The binder covered a mostly helical patch on a reverse transcriptase zinc-binding domain-containing protein from Aegilops tauschii subsp. strangulata, where a tryptophan, a histidine and several aliphatic side chains lay near an aspartate and a lysine. All structures and binding effects described here were predicted by computation, and none was measured.

Target sequence: MGRTTVNPIWSKIWKLACPAKVKIFLWHMLHGTIPCRVTLANRHVKVSPICPICSEGLEDTKHMLFRFTKAKEVWKRLGLDDIIEKACEIDRAGEAVLEYLLLLPDQHLWILGCHNVREMIAISAWYLWWERRKLVHNEKI

Starting antibody Fv, numbered sequentially along each chain: VH: QITLKESGPTLVKPTQTLTLTCTFSGFSLSIPYIALSWIRQPPGKALEWLALINAYGNTANNPSLKSRLTVTKDTSKNQVVLTMTNMDPVDTATYYCARWDVVEEDEYWGQGTLVTVSS VL: DIQMTQSPSSLSTSVGDRVTITCRASQGISYYLAWYQQKPGKAPKLLIYEASNLRSGVASRFSGSGSGTDFTFTISSLQPEDVATYFCQQYYSRSSTFGQGTKLEIK

Here is the predicted structure of the unmutated complex.
């Protein structure tokens, strides 16, 4: 199925028990406006698309959120590393992986953790971006 | 190879407590994306979901049966136990256990055990 | 509880015919619907998950579609081994529910 008349992701985001800054971050991430190095290079900003922290490959949203070593540690502590690895095997962008996780049915989220797993996903994604920005601080865009 | 088998009494009197054991192999309930469900089916009727238990030991019960159901697990024995109180002839059904894998989105069922509730 | 209403309750048709079974949810369940086949005396077998994804090893004549509240299960060309009862299941909410089933027979 291509598009629906109502995308449930937005109602799920607004219902999250988390700070507004996390919800605003999710809006930007899902719209593809988070300025990872690949995003900036594709917009002809003169920066290397290589990850500024690990230098091991391109920094797209999938790398920053899910494949970077510290990101993997966060997801492993939450018990989500296996479902994330499976979701990443499909050829999709990091934004789509995040959307998939946020749209998991309540039964699946309850199986994967106790209460508030959707909030933990949202907060963790925000945290990983914010920590990446601190490490790269004053990076020119 | 993943297998599940239900065991317990096949005949129960009204008001008694039913205890069924699901013994499984080929997976562990300590894996965080695996859950075990209990489902029943009265003869010739629809399937009815009863409960599930996750890797953390938390259970979710069918709200219409909530006070009657208890699900526990013993990870070292590869067993999950369903206890259902105050049995009635309407509870006559085949009882199944099933494994759900959230990562692979796949499910394996036991063969089921018929439990008859009568005097 | 999310109610699942399945229709028809029974269907008798010929080998090679197209079979269509519908399932309606009492509220939106996005794509979190499964279809099962159950032969007499046996446990249900998962055929389709996420409304339209075939489980590995399931014949391509089986398909599913829909989202939200209205879902369709189709057998493109009925085979003799497809005689069974078919169920839908929602797994959107924490407590799952099944449709009442459709008994499929061959004339």
């Amino acid at each position: 199925m291509g598009r629906t008349t109502v995308n449930p992701i937005w109602s799920k985001i607004w219902k999250l028990a988390c700070p507004a800054k996390v919800k605003i971050f999710l809006w930007h991430m899902l719209h593809g406006t988070i300025p990872c190095r690949v995003t900036l290079a594709n917009r002809h900003v003169k920066v290397s698309p290589i990850c500024p922290i690990c230098s091991e490959g391109l920094e797209d949203t999938k790398h920053m959120l899910f494949r970077f070593t510290k990101a993997k540690e966060v997801w492993k502590r939450l018990g989500l590393d296996d479902i994330i690895e499976k979701a990443c095997e499909i050829d999709r962008a990091g934004e789509a992986v995040l959307e998939y996780l946020l749209l998991l049915p309540d039964q699946h989220l309850w199986i994967l953790g106790c209460h508030n797993v959707r909030e933990m996903i949202a907060i963790s994604a925000w945290y990983l971006w914010w920590e990446r920005r601190k490490l790269v601080h004053n990076e020119k865009i | 190879q993943i297998t599940l088998k239900e065991s317990g009494p096949t005949l129960v009197k009204p008001t008694q407590t039913l205890t069924l054991t699901c013994t499984f192999s080929g997976f562990s309930l300590s894996i965080p994306y695996i859950a075990l469900s209990w489902i029943r089916q009265p003869p010739g009727k629809a399937l009815e979901w009863l409960a599930l238990i996750n890797a953390y030991g938390n259970t979710a019960n069918n709200p219409s049966l909530k006070s009657r159901l208890t699900v526990t697990k013993d990870t070292s024995k590869n067993q999950v136990v369903l206890t259902m109180t105050n049995m009635d002839p309407v509870d006559t059904a085949t009882y199944y256990c099933a494994r759900w894998d959230v990562v692979e989105e796949d499910e394996y069922w036991g063969q089921g055990t018929l439990v008859t509730v009568s005097s | 509880d999310i109610q699942m209403t399945q229709s028809p309750s029974s269907l008798s048709t010929s080998v090679g015919d197209r079979v269509t079974i519908t399932c309606r949810a009492s509220q939106g369940i996005s794509y979190y619907l499964a279809w099962y086949q159950q032969k007499p005396g046996k446990a249900p077998k998962l055929l389709i998950y996420e409304a339209s994804n075939l489980r590995s090893g399931v014949a391509s004549r089986f398909s599913g579609s829909g989202s939200g509240t209205d879902f369709t299960f189709t057998i493109s060309s009925l085979q003799p081994e497809d005689v069974a009862t078919y169920f839908c299941q929602q797994y959107y909410s924490r407590s799952s529910t099944f449709g009442q089933g459709t008994k499929l027979e061959i004339k």

Initially, heavy-chain CDR2 gathered around target Trp110 and Ile111, heavy-chain CDR3 reached from target His108 to Asp82, Ile83 and Lys86, and the light chain lay along target Leu103 to Gln107. Each step was compared with the parent, the best design up to that point.

In step 1, heavy-chain Leu52Ile + light-chain Tyr32Glu was predicted to be neutral and was not kept. The isoleucine still touched target Trp110 and Ile111, but not Gln107. The glutamate exchanged a hydrogen bond to the target Leu103 backbone for a salt bridge with Lys12, so gains and losses may have balanced.

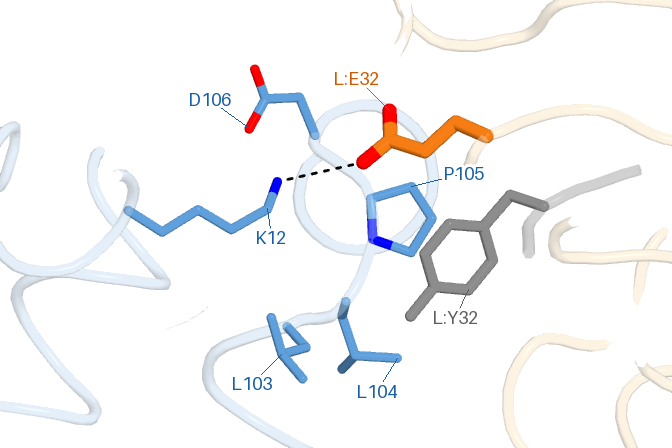
Light-chain Tyr32Glu is shown near target Lys12 and Leu103, with the old side chain gray, the new one orange and target residues blue. In every panel, a dashed line is a polar contact in that particular model; only those that persist from model to model count as bonds in the text.

In step 2, heavy-chain Tyr33Leu + heavy-chain Asn58Phe + light-chain Arg94Lys came out far behind in the prediction. The tyrosine had rested on target Asp82, while the asparagine and arginine had both touched Trp110. The variant could not be placed reliably on the target, leaving the cause unresolved.

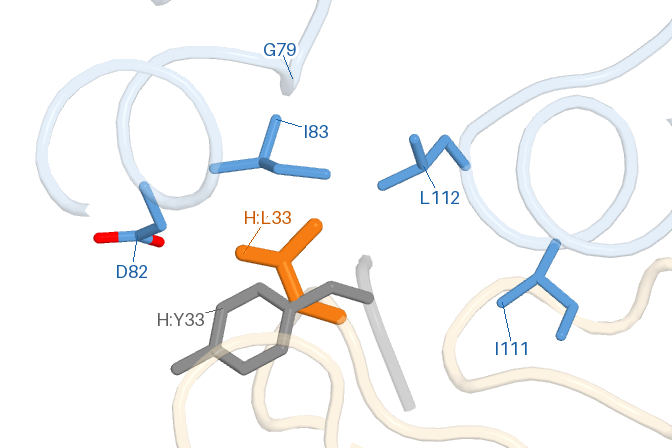
Heavy-chain Tyr33Leu is overlaid on the parent's pose near target Asp82.

Step 3, heavy-chain Glu104Thr + light-chain Arg94Tyr, left predicted binding about the same, and the parent stayed. The threonine lost the salt bridge to target Lys86, but heavy-chain Glu105 took it over, which may have compensated. The tyrosine leaned on target Gln107, without the arginine's backbone hydrogen bond or its contact with Trp110.

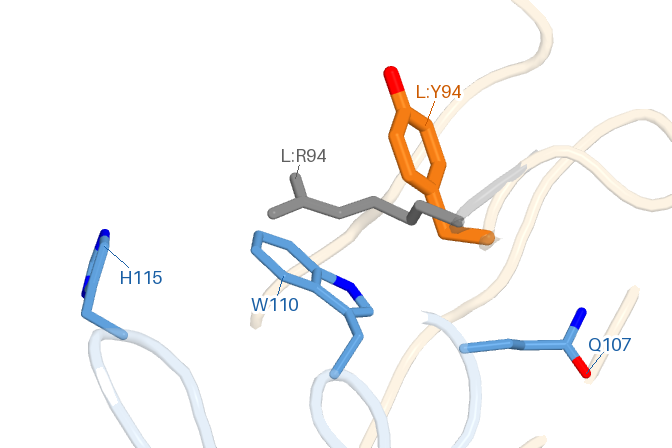
Light-chain Arg94Tyr is shown with target Gln107 and Trp110.

In step 4, heavy-chain Val103Met + light-chain Tyr32Phe was predicted to bind worse. No dependable pose emerged. The valine had fitted against target Asp82, Ile83 and Lys86, where methionine may have been too long, and phenylalanine lacked the hydroxyl for a hydrogen bond to the Leu103 backbone.

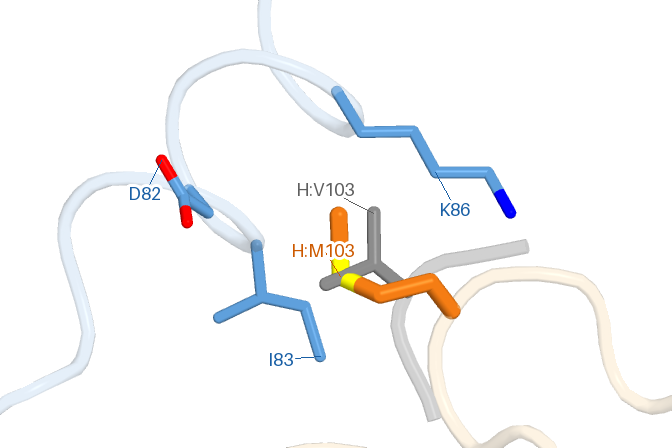
Heavy-chain Val103Met is shown with target Asp82, Ile83 and Lys86.

Step 5, heavy-chain Tyr33Asp + heavy-chain Val103Phe, was predicted to be strongly deleterious. Both original residues had touched target Asp82. Charge repulsion from the new aspartate and crowding by the phenyl ring were plausible causes, although there was no trustworthy structure to confirm either.

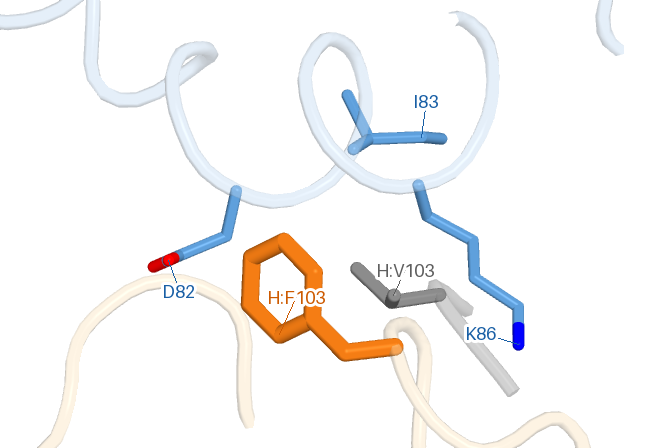
Heavy-chain Val103Phe is overlaid on the parent's pose near target Asp82, Ile83 and Lys86.

In step 6, heavy-chain Asn54Met + heavy-chain Ala60Met + heavy-chain Glu104Tyr was much less likely to bind, by the model. Its placement was uncertain. The asparagine had hydrogen-bonded to the target Trp110 backbone, which a methionine side chain could not do. Added bulk beside target Trp110 and removal of the charge facing Lys86 may also have mattered.

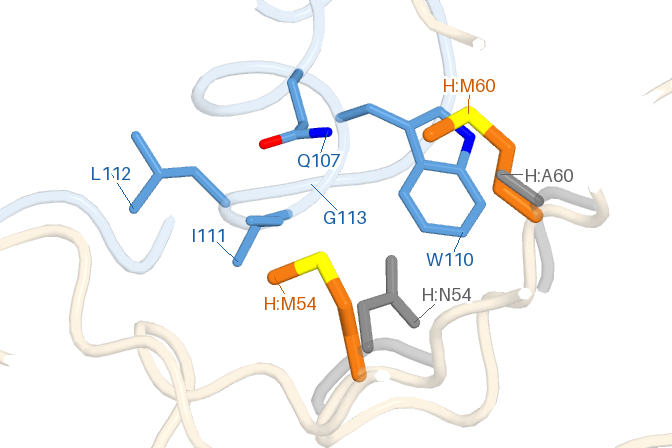
Heavy-chain Asn54Met and Ala60Met are overlaid on the parent's pose near target Trp110 and Ile111.

Step 7, heavy-chain Tyr56Leu + heavy-chain Asn58Tyr + light-chain Tyr92Arg, was predicted to bind far worse. In the parent, the heavy-chain tyrosine had bonded to the target Leu112 backbone, the asparagine had touched Trp110, and the light-chain tyrosine had paired backbones with Asp106. New contacts could not be assigned, but as in step 2, a ring at heavy-chain position 58 may have fitted poorly.

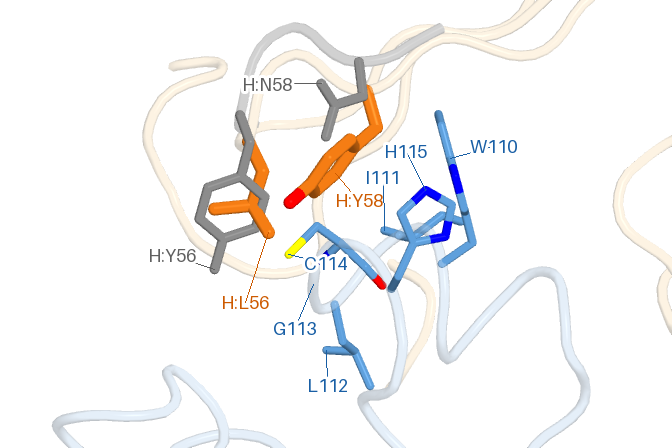
Heavy-chain Tyr56Leu and Asn58Tyr are overlaid on the parent's pose near target Trp110 and Leu112.

In step 8, heavy-chain Thr59Leu + heavy-chain Ala60Tyr + light-chain Ser93Tyr came out level in the prediction and was not adopted. Heavy-chain Tyr60 lay against target Trp110 as the alanine had, and the other substituted residues stayed peripheral. Heavy-chain position 60 therefore appeared to have room for a large side chain.

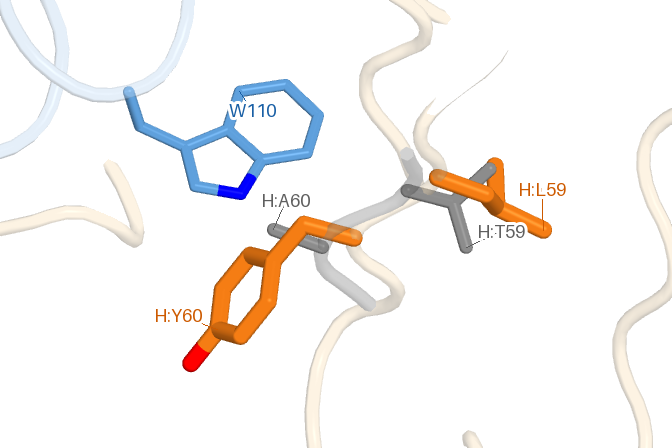
Heavy-chain Ala60Tyr and Thr59Leu are shown with target Trp110.

Step 9, heavy-chain Tyr33Asn + light-chain Tyr92Asn + light-chain Arg94Gln, was predicted to be neutral, so the parent remained. Heavy-chain Asn33 formed a hydrogen bond with target Asp82 in place of the ring's contact. The light-chain bonds to target Asp106 and Gln107 survived, presumably because they came from the binder's backbone.

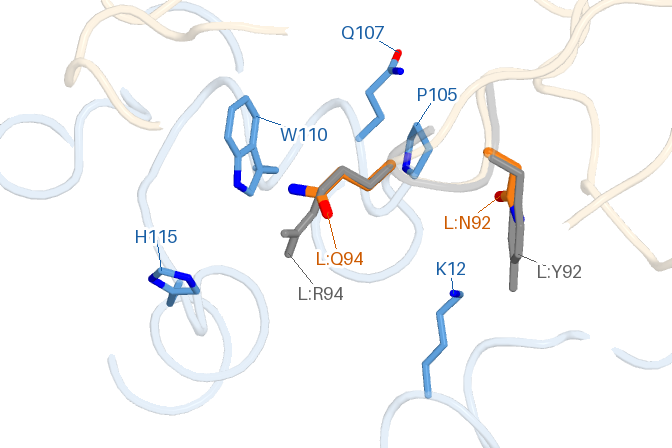
Light-chain Arg94Gln and Tyr92Asn are shown with target Pro105, Gln107 and Trp110.

In step 10, heavy-chain Pro32Gly + heavy-chain Leu36Val + light-chain Arg94Pro came out behind in the prediction. No reliable complex was obtained. The new proline may have disturbed the backbone hydrogen bond to target Gln107, while the heavy-chain substitutions, at positions with little or no target contact, could have altered the shape of CDR1.

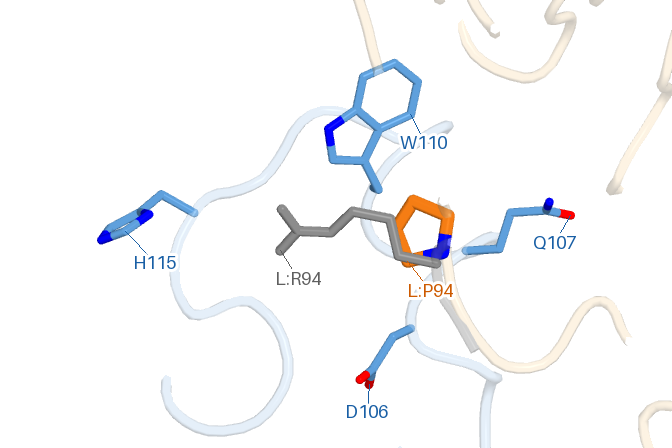
Light-chain Arg94Pro is shown with target Gln107 and Trp110.

Step 11, heavy-chain Asn58Val + heavy-chain Val103Thr, made binding much less likely, by the model. The pose was undetermined. A branched valine may have suited the edge of target Trp110 less well than asparagine, and threonine introduced a hydroxyl where a nonpolar side chain had met Ile83.

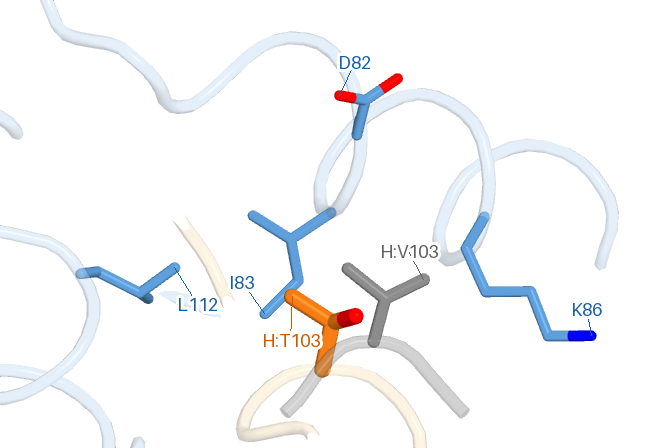
Heavy-chain Val103Thr is overlaid on the parent's pose near target Asp82, Ile83 and Lys86.

In step 12, heavy-chain Tyr56Asn + light-chain Arg94Ile was predicted to be beneficial, and the variant became the parent. The asparagine gave up the hydrogen bond to target Leu112 and only grazed Gly113. The isoleucine lost the bond to target Gln107 but settled against Asp106 and Trp110. A compact nonpolar group beside the tryptophan may have outweighed these losses, although neither substitution was tested alone.

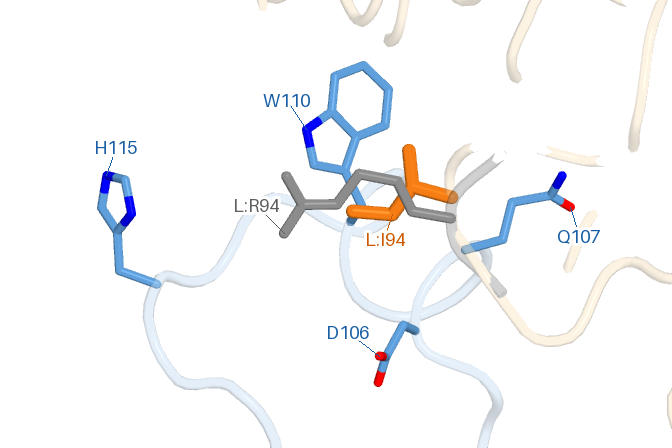
Light-chain Arg94Ile is shown with target Asp106, Gln107 and Trp110.

Step 13, heavy-chain Tyr33Phe + heavy-chain Ala60Val, was predicted to bind about as well as the new parent and was set aside. The respective contacts with target Asp82 and Trp110 persisted, suggesting that this tyrosine's hydroxyl was dispensable.

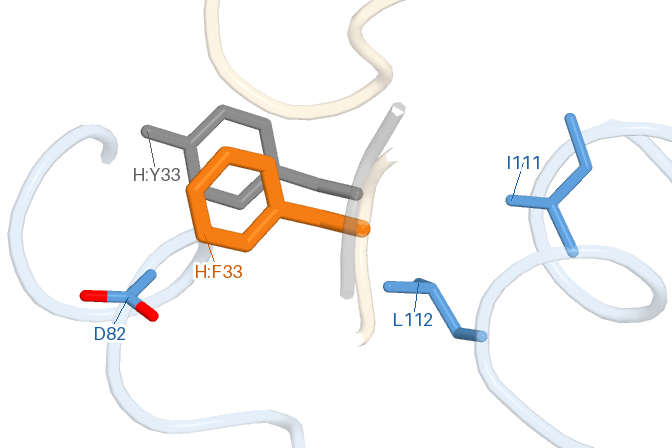
Heavy-chain Tyr33Phe is shown with target Asp82.

In step 14, heavy-chain Val102Leu + light-chain Asn53Lys + light-chain Tyr91Ala was predicted to be neutral and was not retained. The leucine met target His108, Ile111 and Leu112 as the valine had, and the lysine made no lasting contact. The alanine largely withdrew from target His108, but light-chain Tyr32 gained a contact there. The salt bridge to target Lys86 disappeared, perhaps offset by a new backbone bond from light-chain Tyr92 to target Gln107.

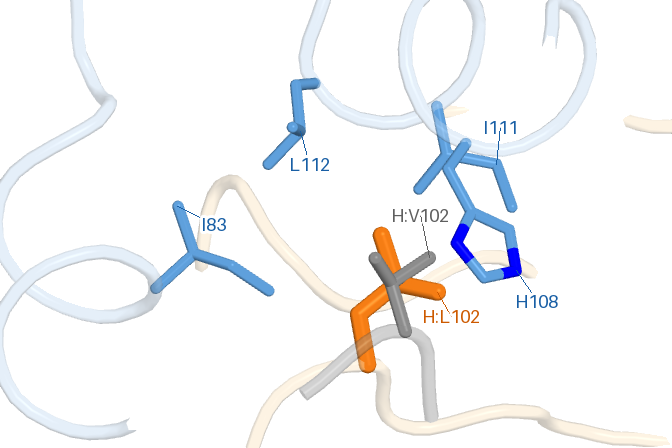
Heavy-chain Val102Leu is shown with target His108, Ile111 and Leu112.

In step 15, heavy-chain Asn56Tyr + heavy-chain Trp100Ile + light-chain Tyr92Leu came out far ahead in the prediction and was carried forward. The restored tyrosine regained its hydrogen bond to the target Leu112 backbone and its contacts with Leu112 and Gly113. The isoleucine gave up the tryptophan's bond to target His108 and merely brushed Ile111, so its contacts explained no gain. The leucine lost a hydrogen bond to target Lys12, but rested on Pro105 and paired backbones with Gln107 as well as Asp106. The predicted gain could not be assigned to any one substitution.

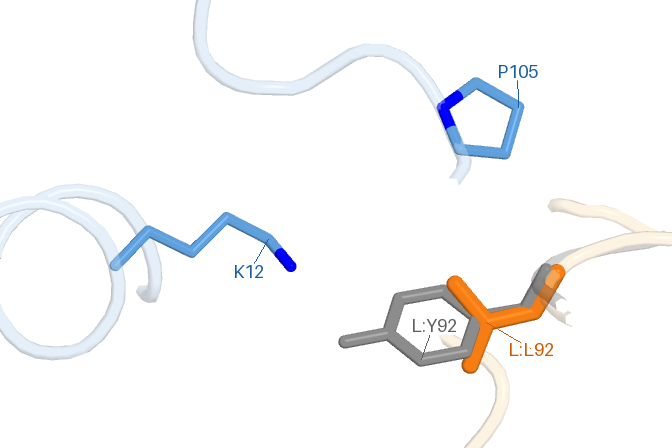
Light-chain Tyr92Leu is shown with target Lys12 and Pro105.

Step 16, light-chain Arg55Lys + light-chain Leu92Tyr, made little difference to predicted binding, and the parent stood. Neither the arginine nor the lysine steadily touched the target. The tyrosine kept the backbone bond to target Asp106 but lost the leucine's contacts with Pro105 and Gln107. This suggested that step 15 had owed more to its heavy-chain substitutions than to the leucine.

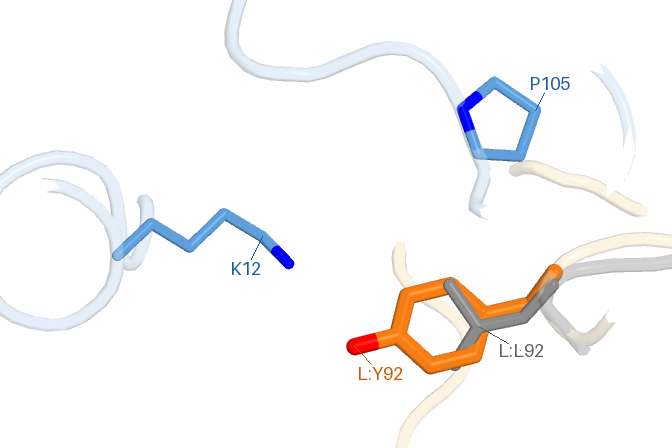
Light-chain Leu92Tyr is shown with target Lys12 and Pro105.

The best design was that of step 15, which differed from the start by heavy-chain Trp100Ile + light-chain Tyr92Leu + light-chain Arg94Ile. It was predicted to bind far better than the starting Fv, with a confidently modelled interface.

Final sequence: VH: QITLKESGPTLVKPTQTLTLTCTFSGFSLSIPYIALSWIRQPPGKALEWLALINAYGNTANNPSLKSRLTVTKDTSKNQVVLTMTNMDPVDTATYYCARIDVVEEDEYWGQGTLVTVSS VL: DIQMTQSPSSLSTSVGDRVTITCRASQGISYYLAWYQQKPGKAPKLLIYEASNLRSGVASRFSGSGSGTDFTFTISSLQPEDVATYFCQQYLSISSTFGQGTKLEIK

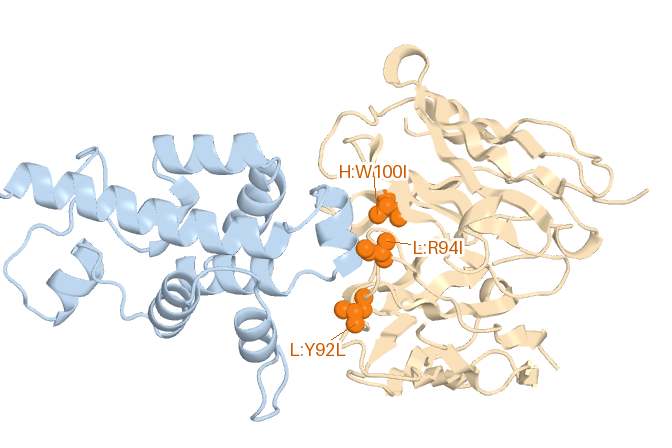
The final complex is shown with the target pale blue, the binder pale orange and the side chains that differ from the start as orange spheres.

Overall, the predictions favored nonpolar cover over target Trp110, Ile111 and Leu112, together with hydrogen bonds to the target's backbone. Heavy-chain Asn54 and Tyr56, light-chain Tyr32 and the backbone of light-chain position 92 supplied those bonds. Aliphatic residues at heavy-chain positions 52 and 102 and light-chain position 94 provided much of the cover, and the best design had isoleucine in place of tryptophan at heavy-chain position 100. Target Asp82, Ile83 and Lys86 were met by the small, nonpolar heavy-chain Val103, while the neighboring salt bridge appeared dispensable. Heavy-chain position 60 accepted alanine, valine or tyrosine, and heavy-chain position 33 an aromatic residue or asparagine.

The predictions disfavored variants that replaced heavy-chain Val103 with a larger or polar residue, heavy-chain Asn58 with an aromatic or branched one, or heavy-chain Asn54 with methionine. The same held for an aspartate facing target Asp82 and for proline at light-chain position 94. Each of these came with other substitutions, so the individual cautions remained inferences.